# Side-chain replacements in a minibinder against a 2Fe-2S protein

The target is a bacterial 2Fe-2S iron-sulfur cluster-binding protein.

Target sequence: MNADLANQTLGGKVQFEKSGLEASSEGDASLLEIAEASGLTPRHGCRMGICHQCSCRKTSGTVMNRLTGNTSGPGDESIQLCISIPHGPVAIDV

Starting binder sequence: SPPSSSEEIRDMRIFLKALIKKVDEKIDEVDEDDEEEVKELLEEVAEEAAEEAGVENADEFAKDLKESAEENPLIVLESIMELKEEFAAAEAS

Here is the predicted structure of the unmutated complex.
Amino acid sequence: MNADLANQTLGGKVQFEKSGLEASSEGDASLLEIAEASGLTPRHGCRMGICHQCSCRKTSGTVMNRLTGNTSGPGDESIQLCISIPHGPVAIDV
Amino acid sequence: SPPSSSEEIRDMRIFLKALIKKVDEKIDEVDEDDEEEVKELLEEVAEEAAEEAGVENADEFAKDLKESAEENPLIVLESIMELKEEFAAAEAS
Repeated sequence: MNADLANQTLGGKVQFEKSGLEASSEGDASLLEIAEASGLTPRHGCRMGICHQCSCRKTSGTVMNRLTGNTSGPGDESIQLCISIPHGPVAIDV
Repeated sequence: SPPSSSEEIRDMRIFLKALIKKVDEKIDEVDEDDEEEVKELLEEVAEEAAEEAGVENADEFAKDLKESAEENPLIVLESIMELKEEFAAAEAS
């Protein structure tokens, strides 16, 4: 097994830093869907990644854009909850 | 039965690509800094993209886009242009 395959696993542990909640995902659920399933109500609008109302700060971890397949870097950056899938463990400012 | 998440994502991509095409065709006709002109453009192209895409959820995608454009039309336009570049980059790799 190539070690790189472990870094491509979709899903993972999600730390919601503002709320103090934690969740897990093993599939292609977006961070917005995971947050809503956890009882959070993050800001959102179009759910298509074009209104930026679901933007938030990722403090650590990697996400994948489920529309394009592009992956984020592993650090602090702005992401869109509605189209971002955790790609391993992530922490977000929600 | 409801569509799976992968089918919805595929349909959403088809809608968004049609939307980008319609925006590209008309963007030179509006002042990109004028919120009212951009909002009217986005409402028009949302309907045209839904018609062209022909996917099951097209009317819902168009509705969501128009609601977003009503709130923040300039941000939505900027995001569409960014998405165009992201799709182009993904296809090139």

All structures and changes in binding described here are computational predictions, not laboratory measurements.

## Trial 1: L65F

L65F, in binder helix 3, leaves predicted binding about the same. Leucine and phenylalanine both rest against target I50, so the larger ring finds no new partner, and binder I75 loses its contact with target H52. The starting design remains the current lead.

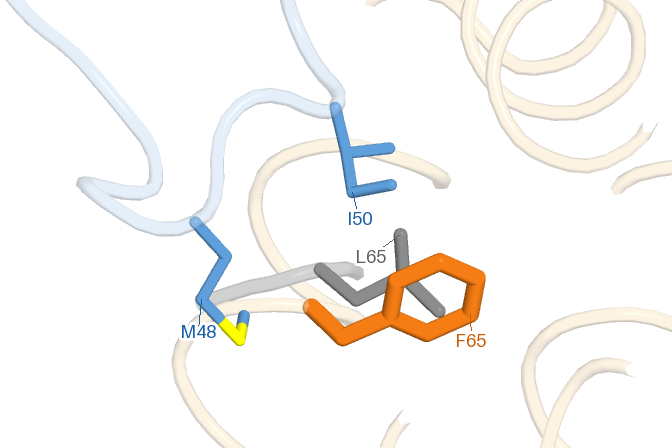
L65F beside target M48 and I50, with the old side chain gray, the new one orange and target residues blue. These views use one predicted model apiece and draw its polar contacts as dashes; the discussion ignores those that don't recur across predictions.

## Trial 2: E71L

E71L makes no appreciable difference to the prediction and is not kept. The glutamate in helix 3 hydrogen-bonds to target Q53, whereas leucine cannot and only grazes it. That bond appears dispensable in this design.

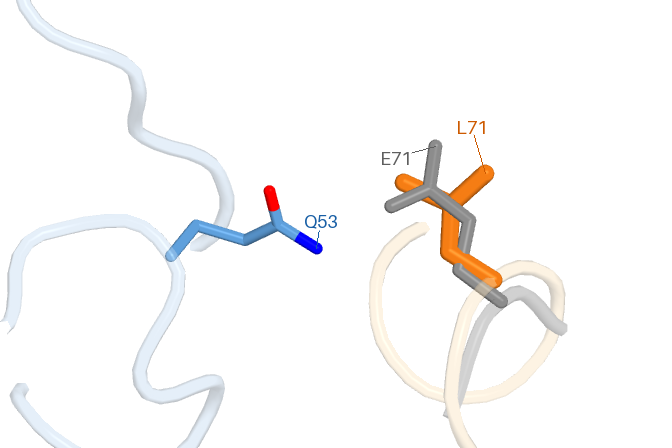
E71L with target Q53.

## Trial 3: N72G + L83M

N72G + L83M comes out level in the prediction, and the current lead stands. Glycine gives up a faint loop contact with target Q53. In helix 4, L83 skims target I50 and T68, while the more flexible methionine settles against I50, with no net benefit for the pair.

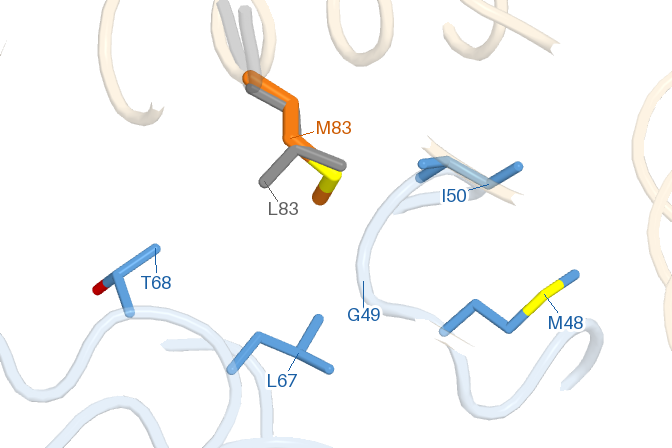
L83M with target M48, G49, I50, L67 and T68.

## Trial 4: S6A + S68V

S6A + S68V is expected to be a stronger binder and becomes the current lead. Binder position 6 makes no lasting target contact with either side chain. In helix 3, S68 only brushes target C46 and C51, but valine sits against both and against G45. A small nonpolar group plausibly suits this cysteine-rich loop better than a hydroxyl, although neither replacement is tested alone.

Elsewhere, binder S4 and E82 gain hydrogen bonds to target E33 and H52, respectively. Binder I80 meets target I50, while binder I75 loses contact with H52.

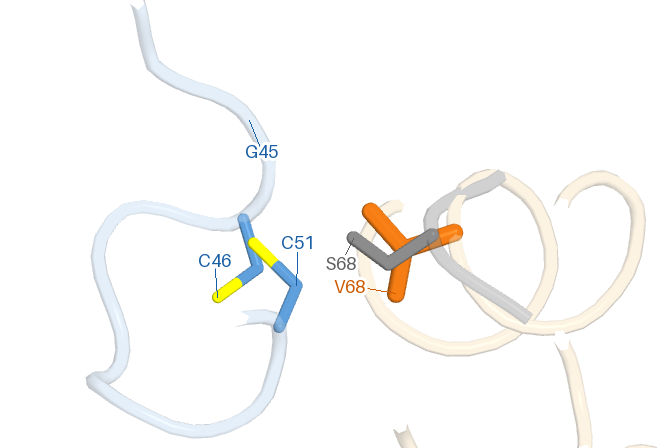
S68V with target G45, C46 and C51.

## Trial 5: V76I + A90L

V76I + A90L gives a predicted loss and is discarded. Both replacements enlarge side chains in helix 4. Isoleucine turns a marginal contact with target I50 into packing against I50 and C51, and leucine retains alanine's contact with target T68. However, binder E82 no longer hydrogen-bonds to target H52, so the added bulk may shift the helix unfavorably.

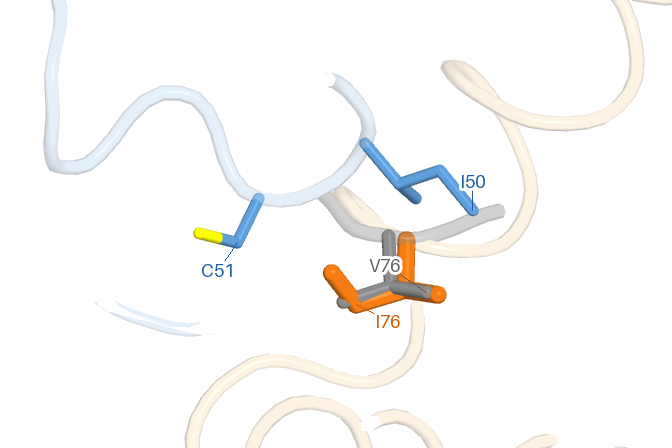
V76I with target I50 and C51.

## Trial 6: V68F + A90G

V68F + A90G comes out behind in the prediction, so the current lead is unchanged. Phenylalanine keeps valine's partners and also reaches target Q53, while glycine gives up target T68 and only skims N70. The binder's S4 loses its hydrogen bond to target E33, and its I80 leaves target I50. The ring may be too large, or glycine may loosen helix 4.

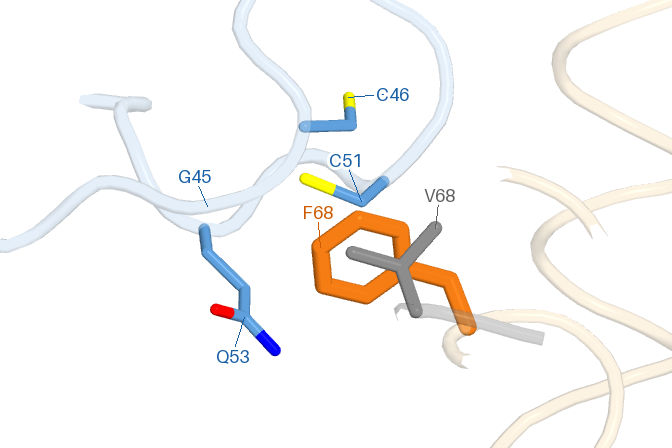
V68F with target G45, C46, C51 and Q53.

## Trial 7: V68I + F87I

V68I + F87I is expected to be a weaker binder and is set aside. In the current lead, V68 lies against the target's cysteine-rich loop and F87, in helix 4, against target T68. The variant cannot be placed reliably on the target, so its contacts are unknown. Crowding at position 68 and loss of the aromatic surface at 87 are both possible causes.

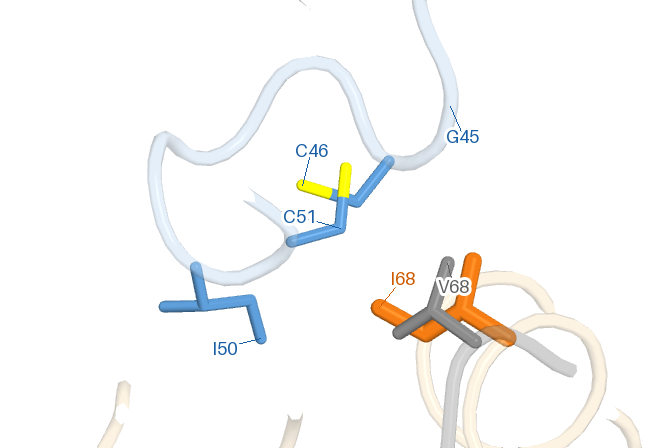
V68I with target G45, C46, I50 and C51.

## Trial 8: S4Y + L16G

S4Y + L16G produces a large predicted loss and is dropped. S4, in the binder's N-terminal loop, hydrogen-bonds to target E33 and R66, while L16 in helix 1 nestles against target M48, I50 and L67. No trustworthy bound arrangement emerges for the variant. Tyrosine probably cannot reproduce serine's short-range bonds, and glycine removes a hydrophobic anchor, but their effects cannot be separated.

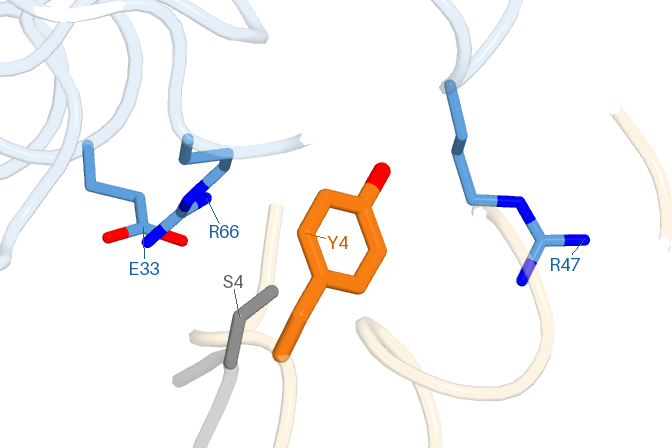
S4Y with target E33, R47 and R66.

## Trial 9: I75W + S79Q

I75W + S79Q falls behind in the prediction and is not retained. Beforehand, I75 in helix 4 lightly touches target I50 and C51, and nearby S79 lies against I50, hydrogen-bonding to its backbone and to target H52. The variant's position on the target is uncertain. Both new side chains are larger, which suggests limited room along this loop.

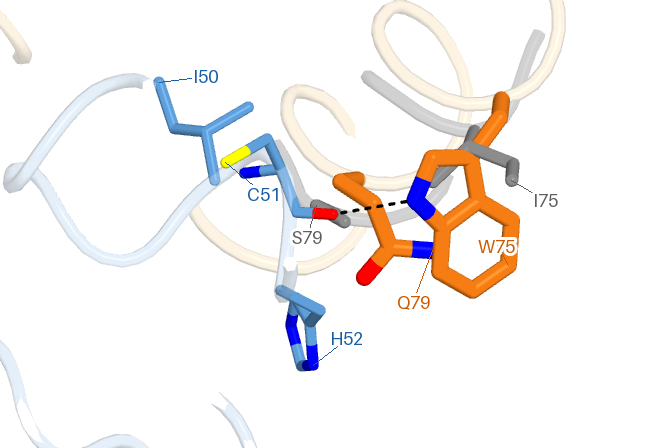
I75W and S79Q with target I50, C51 and H52.

## Trial 10: D64L

D64L yields a predicted gain and becomes the current lead. The aspartate in helix 3 makes only glancing contact with target C46 and M48. Leucine does likewise, adding G45, and binder S79 loses its hydrogen bond to the backbone of target I50. These contacts do not explain the gain, though removing a charge beside a largely nonpolar patch may help.

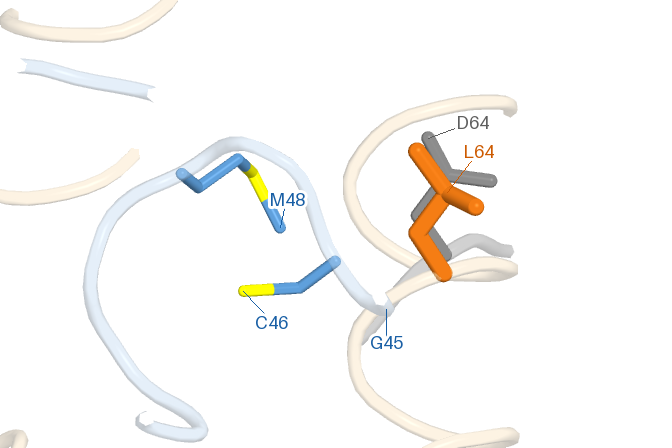
D64L with target G45, C46 and M48.

## Trial 11: S5P

S5P is expected to be a much weaker binder and is not adopted. S5 has no persistent target contact in the current lead, and proline merely grazes target D28. Neighboring binder S4 loses its backbone hydrogen bond to target E33, and binder L16 and V76 lose contact with target I50 and C51, respectively. Binder S79 regains its bond to the I50 backbone. Proline's rigid ring may distort the N-terminal loop.

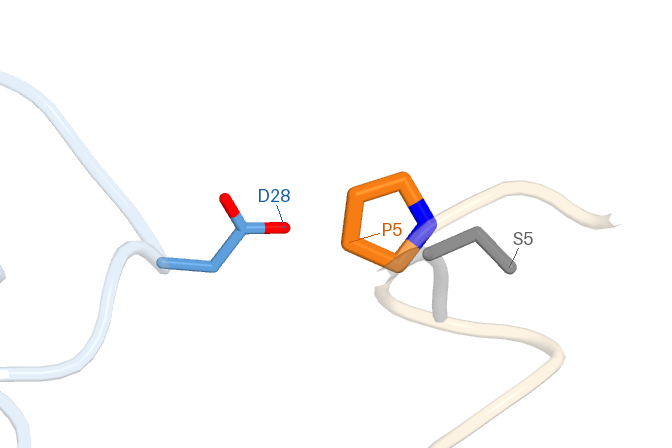
S5P with target D28.

## Trial 12: M12D + I75V

M12D + I75V comes out far behind in the prediction, leaving the current lead in place. M12 in helix 1 lies against target M48 and L67, whereas I75 is peripheral to target I50 and C51. The variant has no dependable modelled placement. A carboxylate facing hydrophobic residues is the likelier problem, although the shorter valine may contribute.

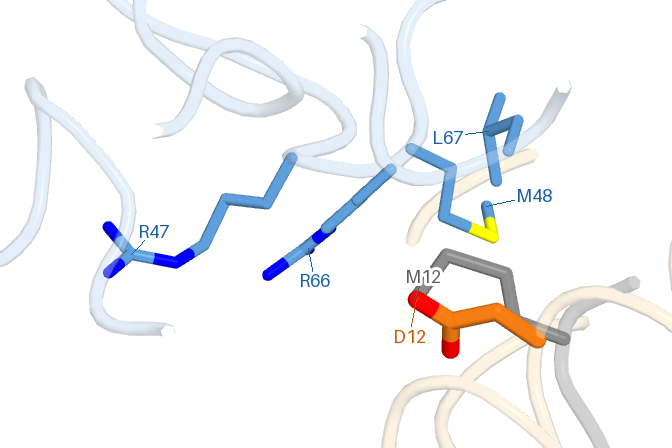
M12D with target R47, M48, R66 and L67.

## Trial 13: E71Q + S79G

E71Q + S79G comes out ahead in the prediction and takes over as the current lead. Glutamine preserves the hydrogen bond to target Q53 without the charge. Glycine replaces serine's packing against target I50 with slight contacts to I50 and H52. Binder S1 gains a hydrogen bond to target E36, while binder L65 loses contact with I50. Less charge or a closer approach of helix 4 could account for the result.

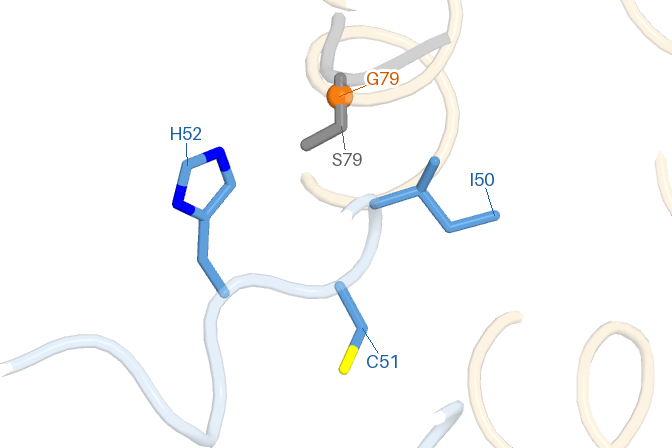
S79G with target I50, C51 and H52.

## Trial 14: S5P + E70K

S5P + E70K brings a large predicted loss and is not carried forward. Neither binder position engages the target steadily, before or after. Nevertheless, the hydrogen bonds from binder S1 to target E36 and from binder S4 to target E33 disappear, consistent with a disturbed N-terminal loop.

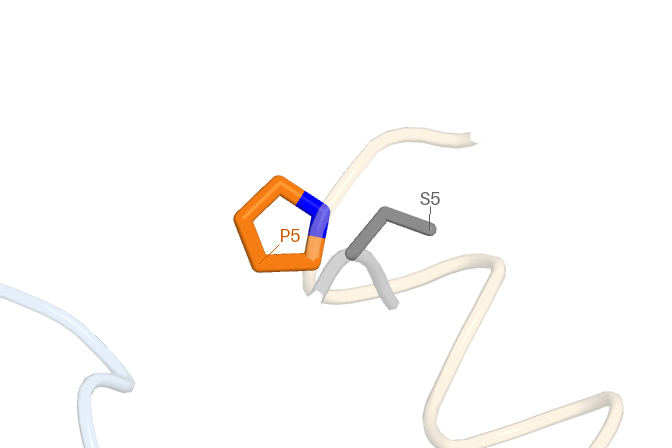
S5P, with no target residue close enough to be drawn.

## Trial 15: S5P

S5P alone again falls far behind in the prediction, and the current lead holds. Position 5 still has no stable target partner, yet the same S1 and S4 bonds vanish. Proline is therefore sufficient for a large predicted loss without E70K, probably because it restricts the backbone that positions these serines.

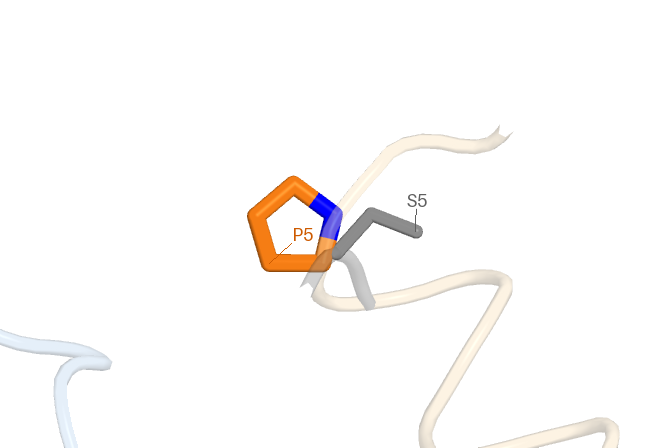
S5P, shown without target residues because none is near enough.

## Trial 16: E86D

E86D is expected to be a stronger binder and is kept. The glutamate in helix 4 makes slight contacts with target N65, T68 and N70. The shorter aspartate keeps the charge and brushes only T68 and N70. The contacts offer no clear reason for the gain.

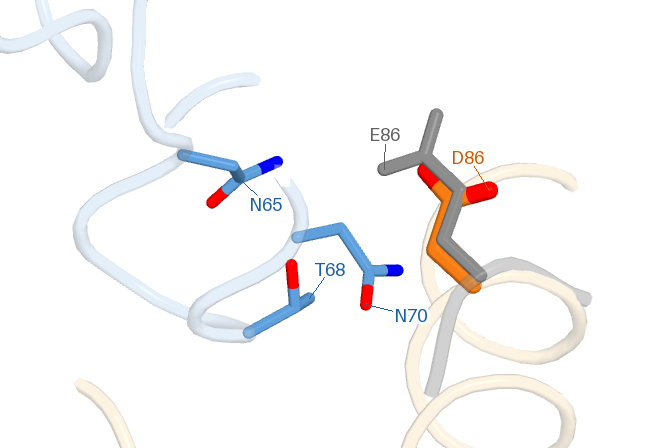
E86D with target N65, T68 and N70.

## The final design

The best design overall carries S6A + D64L + S68V + E71Q + S79G + E86D. It is expected to be a much stronger binder than the starting design, and its interface is modelled with confidence.

Final binder sequence: SPPSSAEEIRDMRIFLKALIKKVDEKIDEVDEDDEEEVKELLEEVAEEAAEEAGVENADEFAKLLKEVAEQNPLIVLEGIMELKEDFAAAEAS

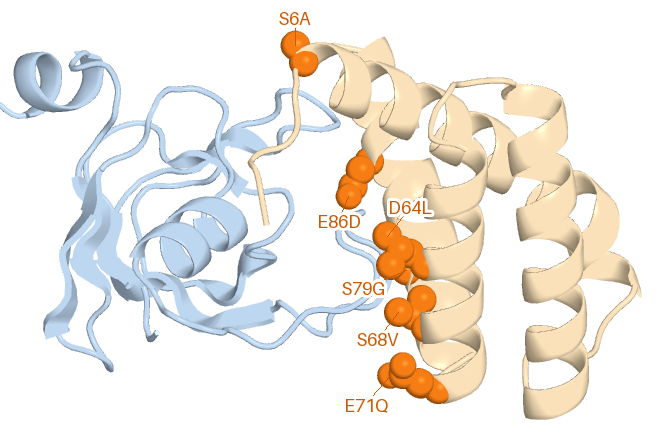
The final complex, with the target pale blue, the binder pale orange and side chains that differ from the start as orange spheres.

## What the target wants from a binder

The predictions favor hydrophobic coverage of the target's loops. Binder M12, F15, L16 and F61 gather around target M48, with M12, L16 and F87 covering L67 and F87 also meeting T68. Binder L65, I80 and L83 surround target I50. Along target G45, C46 and C51, the favored arrangement is leucine at binder position 64 and compact valines at 68 and 76.

Polar contacts border this core. Binder S1 hydrogen-bonds to target E36 and R47, S4 to E33, R13 to the backbone of R66 and L67, Q71 to Q53, and E82 to H52. The predictions also favor short side chains in helix 4, with aspartate at 86 and, as part of a pair, glycine at 79.

The clearest thing to avoid is proline at binder position 5. Predicted losses also accompany a charge at 12, glycine at 16, tyrosine at 4, isoleucine at 87, leucine or glycine at 90, and added bulk at 68, 75, 76 or 79, although all of these come from paired replacements and remain individually unproven.